# Shaping a minibinder against a tetratricopeptide repeat protein

The target, a tetratricopeptide repeat protein from Acidobacteriota: MLQQMALGTGEIQVAAAKGLALCREGDWDRGLQLLGAAAEGRQGAAELPGLVYSYLGFGIAKHQRRVRDGLKLCEHAVKIQYYEPENHLNLARVQLMLQDRKGAVASIARGLKLDPNHRGLKDLRLEIGVRKRPVLPFLARNNPLNVLFGRVRKAFKSR

The starting design, a minibinder of 65 residues: MRRLSRRERRRLAREFLEYLEREDPGGPLYEAFKKLDLEEFSAAGLAFIARAYGFRDFARRLAAQ

Predicted starting complex, target first:
Amino acid sequence: MLQQMALGTGEIQVAAAKGLALCREGDWDRGLQLLGAAAEGRQGAAELPGLVYSYLGFGIAKHQRRVRDGLKLCEHAVKIQYYEPENHLNLARVQLMLQDRKGAVASIARGLKLDPNHRGLKDLRLEIGVRKRPVLPFLARNNPLNVLFGRVRKAFKSR
Amino acid sequence: MRRLSRRERRRLAREFLEYLEREDPGGPLYEAFKKLDLEEFSAAGLAFIARAYGFRDFARRLAAQ
């Protein structure tokens, strides 16, 4: 049986910082364990950066199929640390998992207003735009004709 | 940037702790981060942690490494 240990205020900050760094480097398994422990141990006493909640939220949505809980955590992150663009990126990613494209577009716009050169937000915006505008709408899947005719745009508007 | 020497990582870790001591003297954040093995983090990892905790100027300096 795994046993959870109560964290003191200093241990909460250590777990949060280490968890953030691990998730950033791709170790979501260990990173989410630390972020989860920090968030549960807080009990309202220690203040954690919003990035803790948005990384935890995106991580549990993607890796643990807890998409609804992940959304609530990402929304909390934006509320308490609005001016961090990556919170908006993580929120947008979870909104796309819920098929909320309109919400994701709004979150991306907010993040890019804060940091117009943010690579992750720019990449996600491009991904959404590619899926929304096939050159030939009746050939919406990965059809070779769709790729070949991407440079010939008859009556359709494209960017 | 990710290929910093072990000596350079030690220097960055000391700078991080000295920064925290000035910003949070005798505080729980400084005391907690003294227990963290900061030398195991890349400059990018330390920059991300600093940014998350609101130390934006310091995070930018670390990211420039």

The site runs along a target helix from Gly10 to Glu25 and extends to nearby Pro49, Leu51, Tyr55 and the stretch from Gln81 to Glu86. It mixes small and nonpolar side chains, such as Ala17, Leu20 and Ala21, with charged ones, including Lys18, Arg24 and Glu84. The binder meets it mainly with its second helix, its third helix and the loop between them.

All structures and outcomes here come from computer prediction, and none has been confirmed by experiment. Each variant is built on the best design so far and compared with it.

## The third helix and the surface around the target's Arg24

The first substitution is F48I. In the starting design, the binder's Phe48 lies against the target's Leu20, Arg24, Leu51 and Tyr55. Due to F48I, the predicted interaction is reinforced, and this variant becomes the best design so far.

Ile48 keeps Leu20, Arg24 and Tyr55 but lets go of Leu51, while the binder's Ser42 picks up a contact with the target's Glu25. A smaller nonpolar side chain may let the helix settle a little differently while still covering the patch.

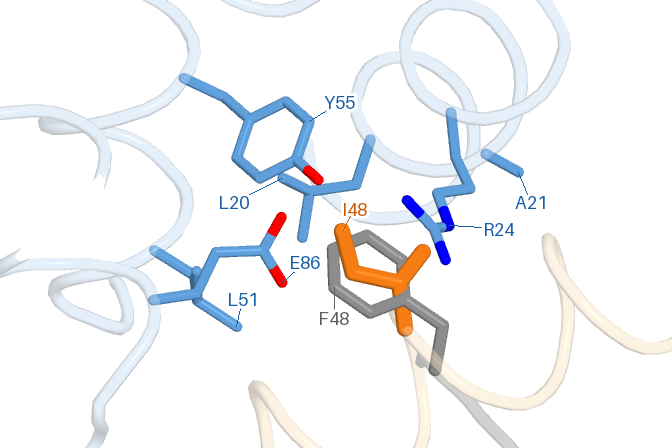
F48I beside the target's Leu20, Arg24, Leu51 and Tyr55, with the old side chain in gray, the new one in orange and target residues in blue. Throughout, dashed lines are the polar contacts of just the one model drawn; the description keeps to bonds found in a majority of the models.

Next comes G45M/I48L/I49F. The binder's Gly45 only grazes the target's Ala21, Arg24 and Glu25, Ile48 sits as just described, and Ile49 covers the target's Ala17 and Ala21. With these substitutions, predicted affinity falls steeply, and the variant is set aside.

The modelled binder has no reliable position on the target. Alanines allow a close approach, so the added bulk at binder positions 45 and 49 could hold the helices apart, though no single substitution can be blamed.

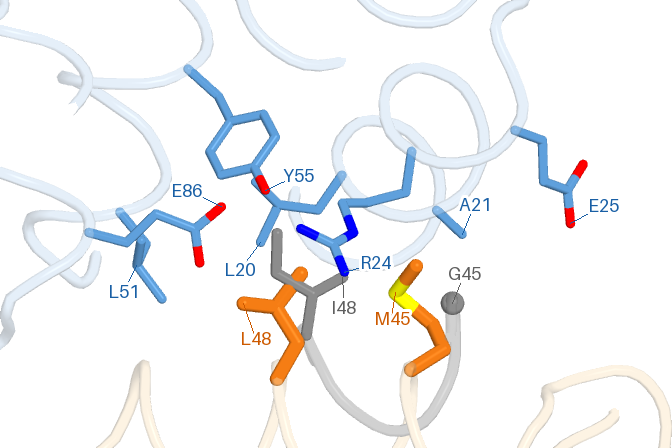
I48L and G45M near the target's Leu20, Ala21, Arg24, Glu25 and Leu51.

G45N/R51Y/A52I changes the same glycine and two residues farther along. The binder's Arg51 forms salt bridges with the target's Glu84 and Glu86, and Ala52 nestles against the target's Pro49 and Leu51, with a backbone hydrogen bond to Gln81. The combination renders the binder far less potent in the prediction.

Again, no dependable complex emerges. Tyrosine cannot replace arginine's positive charge, and isoleucine needs more room than alanine, so either could contribute, as could the asparagine.

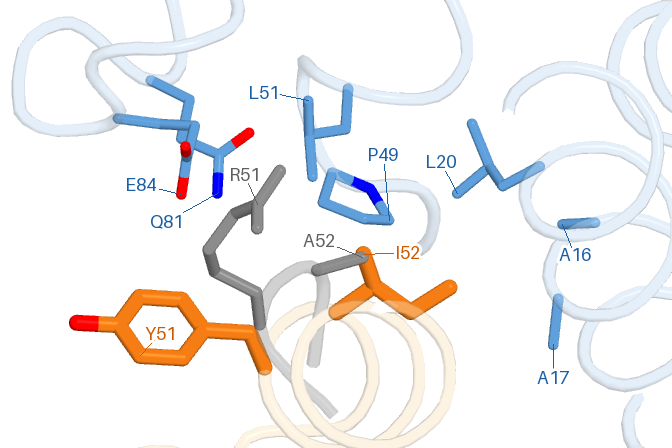
A52I and R51Y with the target's Pro49, Leu51, Gln81 and Glu84.

The binder is next altered by A44I, at an alanine that just brushes the target's Arg24. Its computed grip stays about as it was, so the alanine is retained.

Ile44 does rest against Arg24, whose long side chain offers some nonpolar surface. The fuller contact apparently adds little at this edge of the interface.

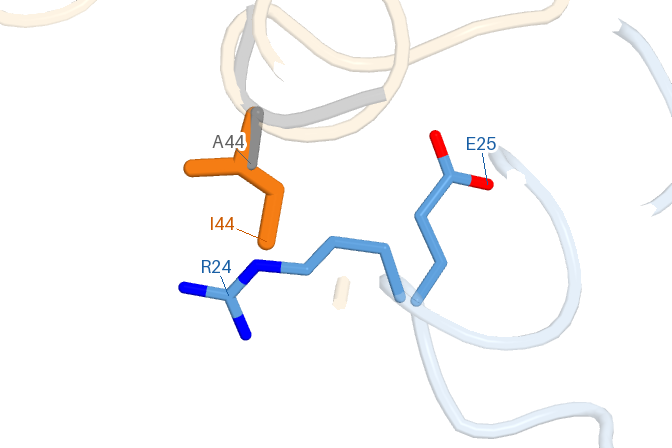
A44I next to the target's Arg24 and Glu25.

F33Y/A44L/I49L pairs another change at that alanine with changes to the binder's Phe33, which covers the target's Gln13, Val14 and Ala17, and Ile49, which covers Ala17 and Ala21. Due to these substitutions, the predicted interaction is severely undermined.

The binder can no longer be placed with confidence. The changes look conservative, but a hydroxyl at position 33 and a differently branched side chain at 49 might both disturb the fit around the target's Ala17. Their effects cannot be separated from that of Leu44.

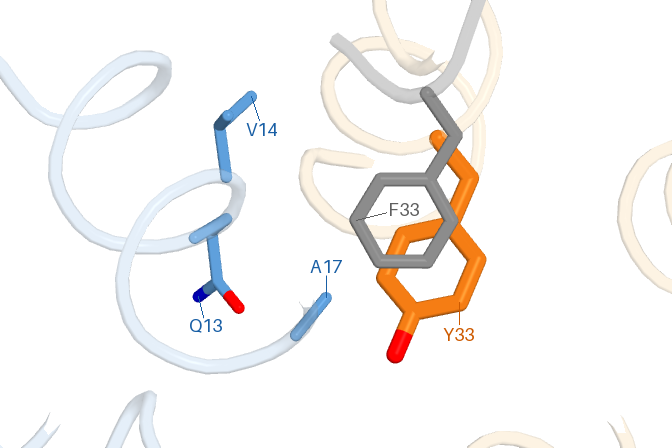
F33Y with the target's Gln13, Val14 and Ala17.

G45D puts an acidic side chain where the binder's glycine makes only faint contact with the target's Ala21, Arg24 and Glu25. Predicted affinity rises, and the design carrying F48I/G45D is now the best so far.

Asp45 touches Ala21 and Glu25 and forms a salt bridge with Arg24. There are costs: it sits near the like charge of Glu25, the binder's Ser42 loses hydrogen bonds to that glutamate, and the binder's Phe41 leaves the target's Lys18. The new charge pair plausibly outweighs them.

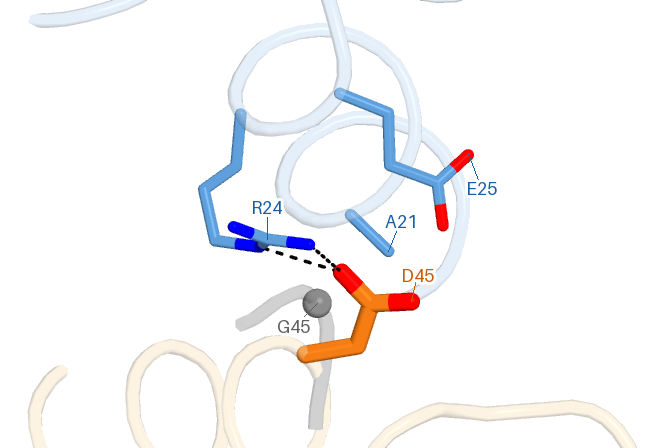
G45D facing the target's Ala21, Arg24 and Glu25.

## The second helix, the loop and the target's Gln13

In P28N/F41W/Y53V, the binder gives up Pro28, which touches the target's Thr9; Phe41, which rests on Ala21; and Tyr53, which lies against Gln13 and Pro49 and hydrogen-bonds to Gln13. Together they render the binder much less potent, by prediction.

No convincing arrangement is found for the pair. Valine probably cannot span the surface that tyrosine covers, and tryptophan may be too large for the loop position, but neither is tested alone.

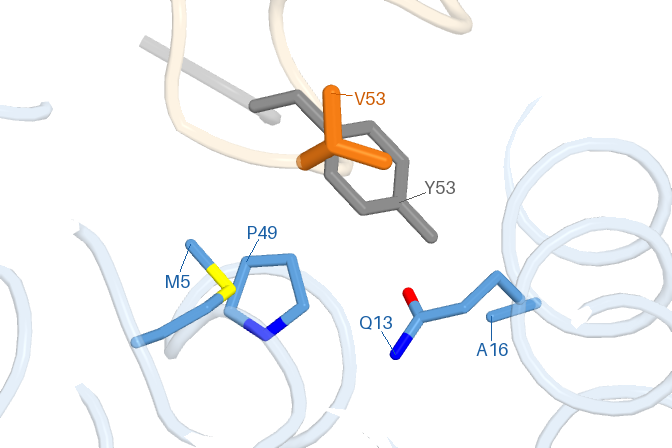
Y53V among the target's Met5, Gln13, Ala16 and Pro49.

The binder is then altered by P28L/F33M/L36H. Besides Pro28, this replaces Phe33, which contacts the target's Gln13 and Ala17, and Leu36, which contacts Val14 and Lys18. The modelled grip is greatly loosened.

Leu28 still reaches Thr9, but Met33 and His36 only skim the target, and the binder shifts. Its Leu29 leaves Gln13, Asp45 loses the salt bridge, and Arg51 loses a backbone hydrogen bond to the target's Gln81. Poorer nonpolar packing on one side may be unseating the whole binder.

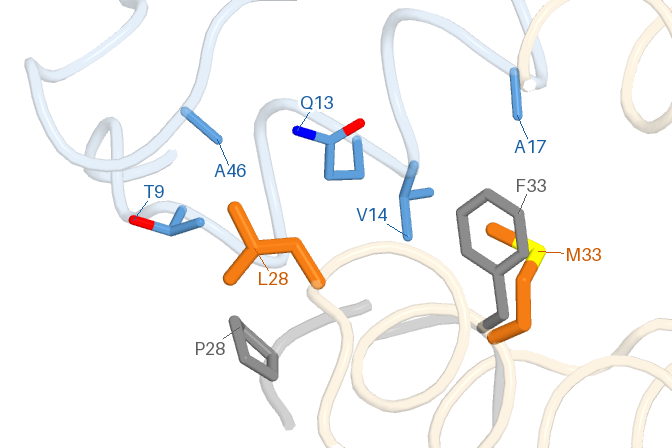
P28L and F33M along the target's Thr9, Gln13, Val14 and Ala17.

Y53F removes only the hydroxyl from the binder's Tyr53, the residue that hydrogen-bonds to the target's Gln13 and touches Pro49. Due to this substitution, the computed interaction is badly undermined, and the tyrosine stays.

Phe53 still contacts both residues, but the hydrogen bond is gone. That bond seems to matter in this particular design, which need not hold when the surrounding side chains differ.

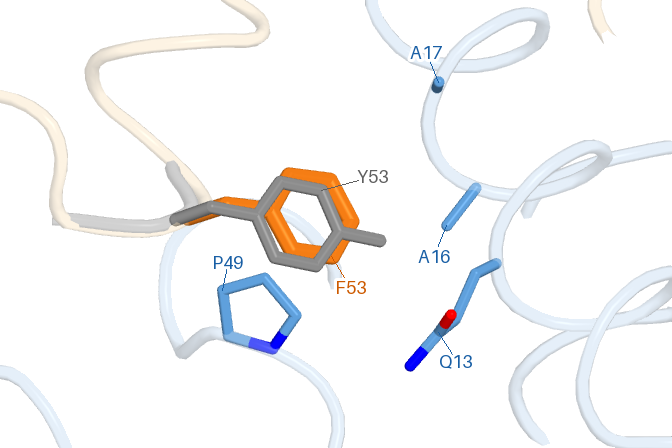
Y53F with the target's Gln13, Ala16, Ala17 and Pro49.

## Contacts near the target's Lys18 and Arg24

A44V enlarges the binder's Ala44, which in the best design so far rests against the target's Arg24. Predicted affinity falls sharply.

Val44 keeps that contact, but Asp45 loses its salt bridge, and Arg24 ends up near the binder's positively charged Arg51. Valine may steer Arg24 away from its partner. That would fit the tolerance of isoleucine earlier, when there was no Asp45 bridge to disturb.

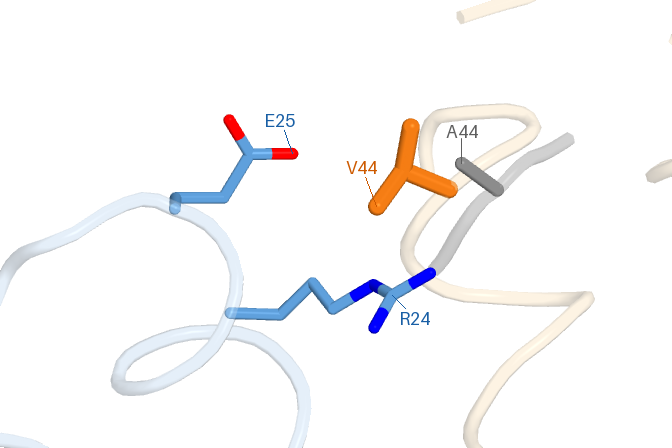
A44V beside the target's Arg24 and Glu25.

L36G strips the side chain from the binder's Leu36, the loop residue lying on the target's Val14 and Lys18. It renders the binder far less potent in the model and is not kept.

The predicted placement becomes unreliable. Glycine both removes a nonpolar contact and makes the loop more flexible, and either could weaken this side of the interface.

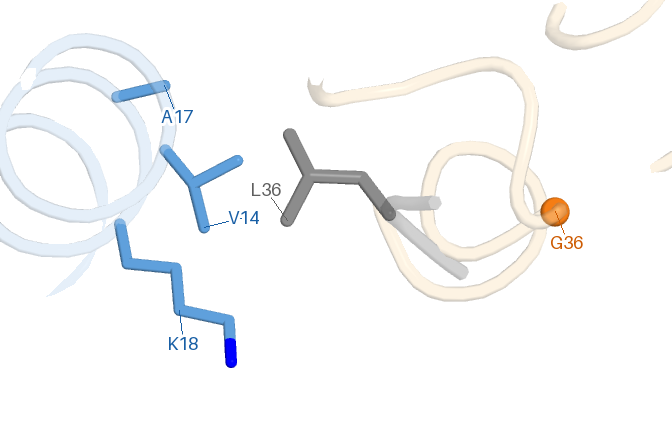
L36G with the target's Val14, Ala17 and Lys18, the variant overlaid on the earlier design's pose.

The binder is now altered by A32Y/F41S/D45N. Its Ala32 sits against the target's Gly10, Phe41 against Ala21, and Asp45 pairs with Arg24. The expected grip is loosened by a wide margin.

There is no trustworthy complex to inspect. Tyrosine may not fit where alanine approaches a glycine, serine offers little nonpolar surface, and asparagine has no charge, so all are plausible causes.

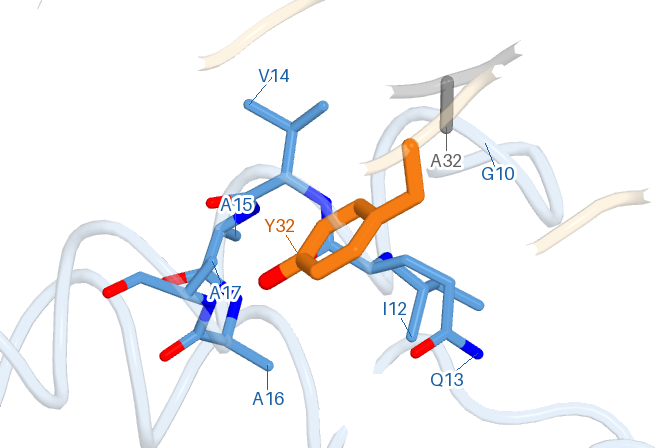
A32Y near the target's Gly10, Gln13 and Val14, the variant overlaid on the earlier design's pose.

D45E keeps the charge of the binder's Asp45, the partner of the target's Arg24, and lengthens the side chain by one carbon. Due to D45E, the predicted interaction is strongly undermined.

Glu45 still touches the target's Ala21 and Glu25, including the unfavorable closeness of like charges, but forms no salt bridge. Arg24 also leaves the binder's Ala44 and comes near Arg51. As with A44V, a large drop accompanies the broken bridge, suggesting that reach matters as well as charge.

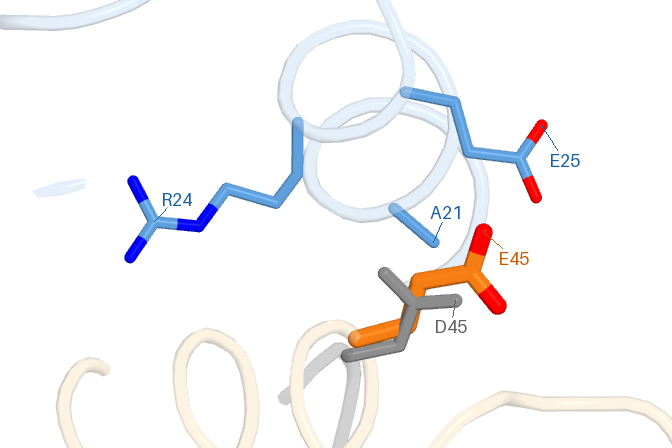
D45E facing the target's Ala21, Arg24 and Glu25.

## The nonpolar face and its margins

E23V/I48F/Y53F changes the binder's Glu23, a first-helix residue with no persistent target contact; Ile48, currently touching the target's Arg24, Leu51 and Tyr55; and Tyr53, with its hydrogen bond to Gln13. Predicted affinity rises, making this the best design so far, with Asp45 carried along.

The restored Phe48 adds the target's Leu20, Phe53 lies on Ala17 and Pro49 instead of reaching Gln13, and the binder's Phe41 regains Lys18. Val23 stays clear of the target, while Ala44 eases off Arg24 and Arg51 loses its backbone hydrogen bond to Gln81.

This is surprising, since Y53F alone fared badly and replacing Phe48 once helped. The rings may pack better together in the Asp45 design, or Val23 may act through the binder's own fold. The gain can only be assigned to the combination.

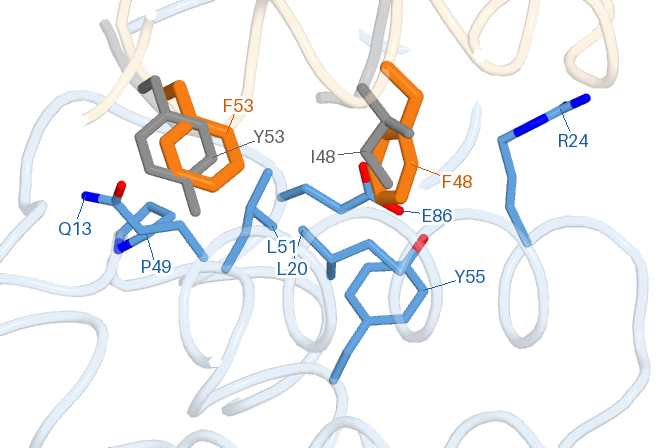
I48F and Y53F with the target's Gln13, Leu20, Arg24, Pro49, Leu51 and Tyr55.

L36G is tried on this new background, where the binder's Leu36 still touches the target's Val14 and Lys18. It renders the binder less potent in the prediction, and the leucine stays.

Gly36 makes no lasting contact. The binder's Pro28 and Ala32 gain contacts with the target's Thr9 and Val14, respectively, while Phe33 loses Gln13. The penalty is milder than before, but the second helix apparently cannot make up for the missing leucine.

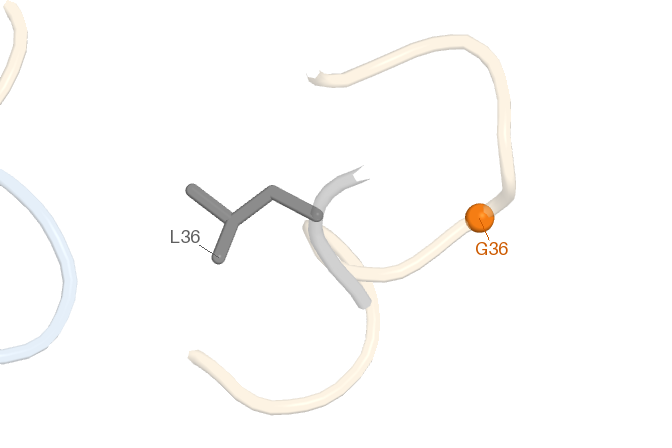
L36G, with the old binder overlaid on the new pose and no target residue near enough to draw.

The binder is altered by A44D/D45N/A52V. Ala44 grazes the target's Arg24, Asp45 forms the salt bridge with it, and Ala52 contacts the target's Pro49, Leu51 and Gln81. The computed grip is loosened considerably.

Asp44 hardly reaches Arg24, so moving the charge does not rebuild the bridge, although Asn45 hydrogen-bonds to Arg24 and Glu25. Val52 keeps only Pro49. The binder's Ala32 and Phe33 gain the target's Val14, but this seems too little to offset the losses along the third helix.

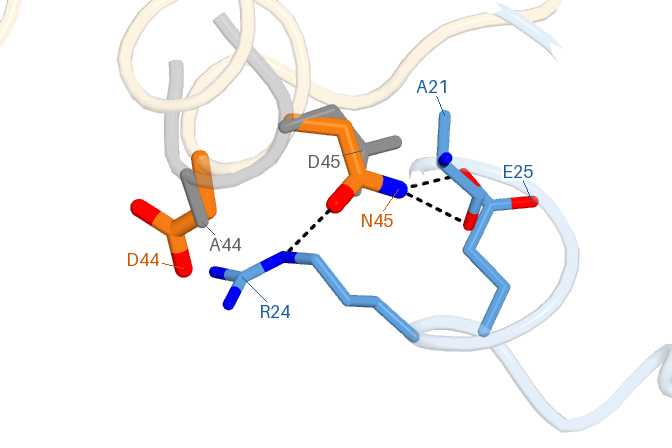
D45N and A44D near the target's Ala21, Arg24 and Glu25.

A47I replaces the binder's Ala47, a third-helix residue with no regular target contact. Due to A47I, the predicted interaction is undermined, and the alanine is kept.

Ile47 does not engage the target either, yet the binder's Phe33 loses the target's Ala17 and Ala52 loses Pro49. Direct contacts do not explain this, though the larger side chain might shift the binder's own helices.

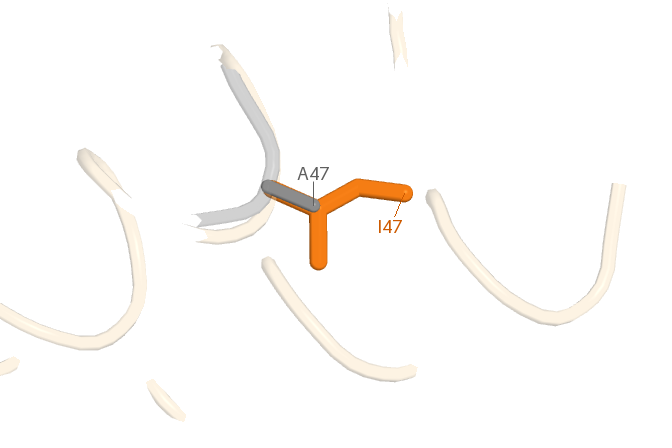
A47I, with no target residue near enough to draw.

## What this target wants from a binder

The best design overall differs from the start by E23V/G45D/Y53F. It is predicted to bind far better, and its interface is modelled with confidence.

Its sequence: MRRLSRRERRRLAREFLEYLERVDPGGPLYEAFKKLDLEEFSAADLAFIARAFGFRDFARRLAAQ

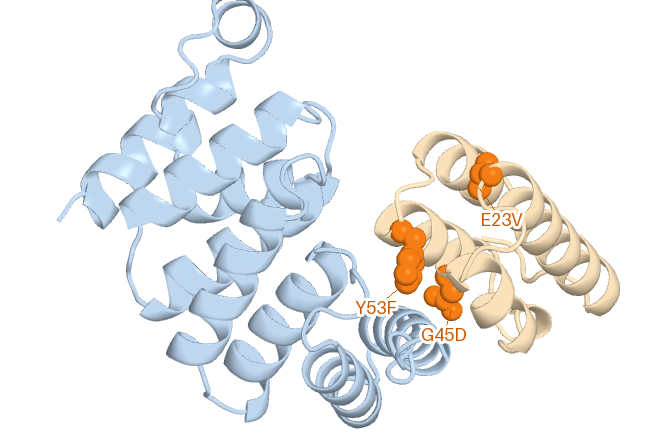
The whole final complex, with the target in pale blue, the binder in pale orange and side chains that differ from the start as orange spheres.

The predictions favor nonpolar cover along the target helix: the binder's Leu29 and Phe33 at Gln13, Phe33 and Ile49 at Ala17, Leu36 at Val14 and Lys18, and Phe41 at Lys18 and Ala21. Of these, only Leu36 is tested alone, and removing its side chain hurts in both backgrounds.

They also favor a sizeable nonpolar residue at binder position 48, against the target's Leu20, Arg24, Leu51 and Tyr55, and an aromatic ring at 53, against Pro49. The best choice depends on context: Tyr53 is preferred in the Ile48 design, while Phe53 does well alongside Phe48 and Val23.

For charge, they favor a short acid at binder position 45, where aspartate pairs with the target's Arg24 and glutamate does not. The binder's Arg51 supplies the opposite charge for the target's Glu84 and Glu86, though its contribution is never isolated.

The changes to avoid, by these predictions, are lengthening or neutralizing Asp45, crowding it from position 44, and enlarging Ala47. The binder's Ala32 and Ala52 are probably best left small too, although that evidence comes only from combined substitutions.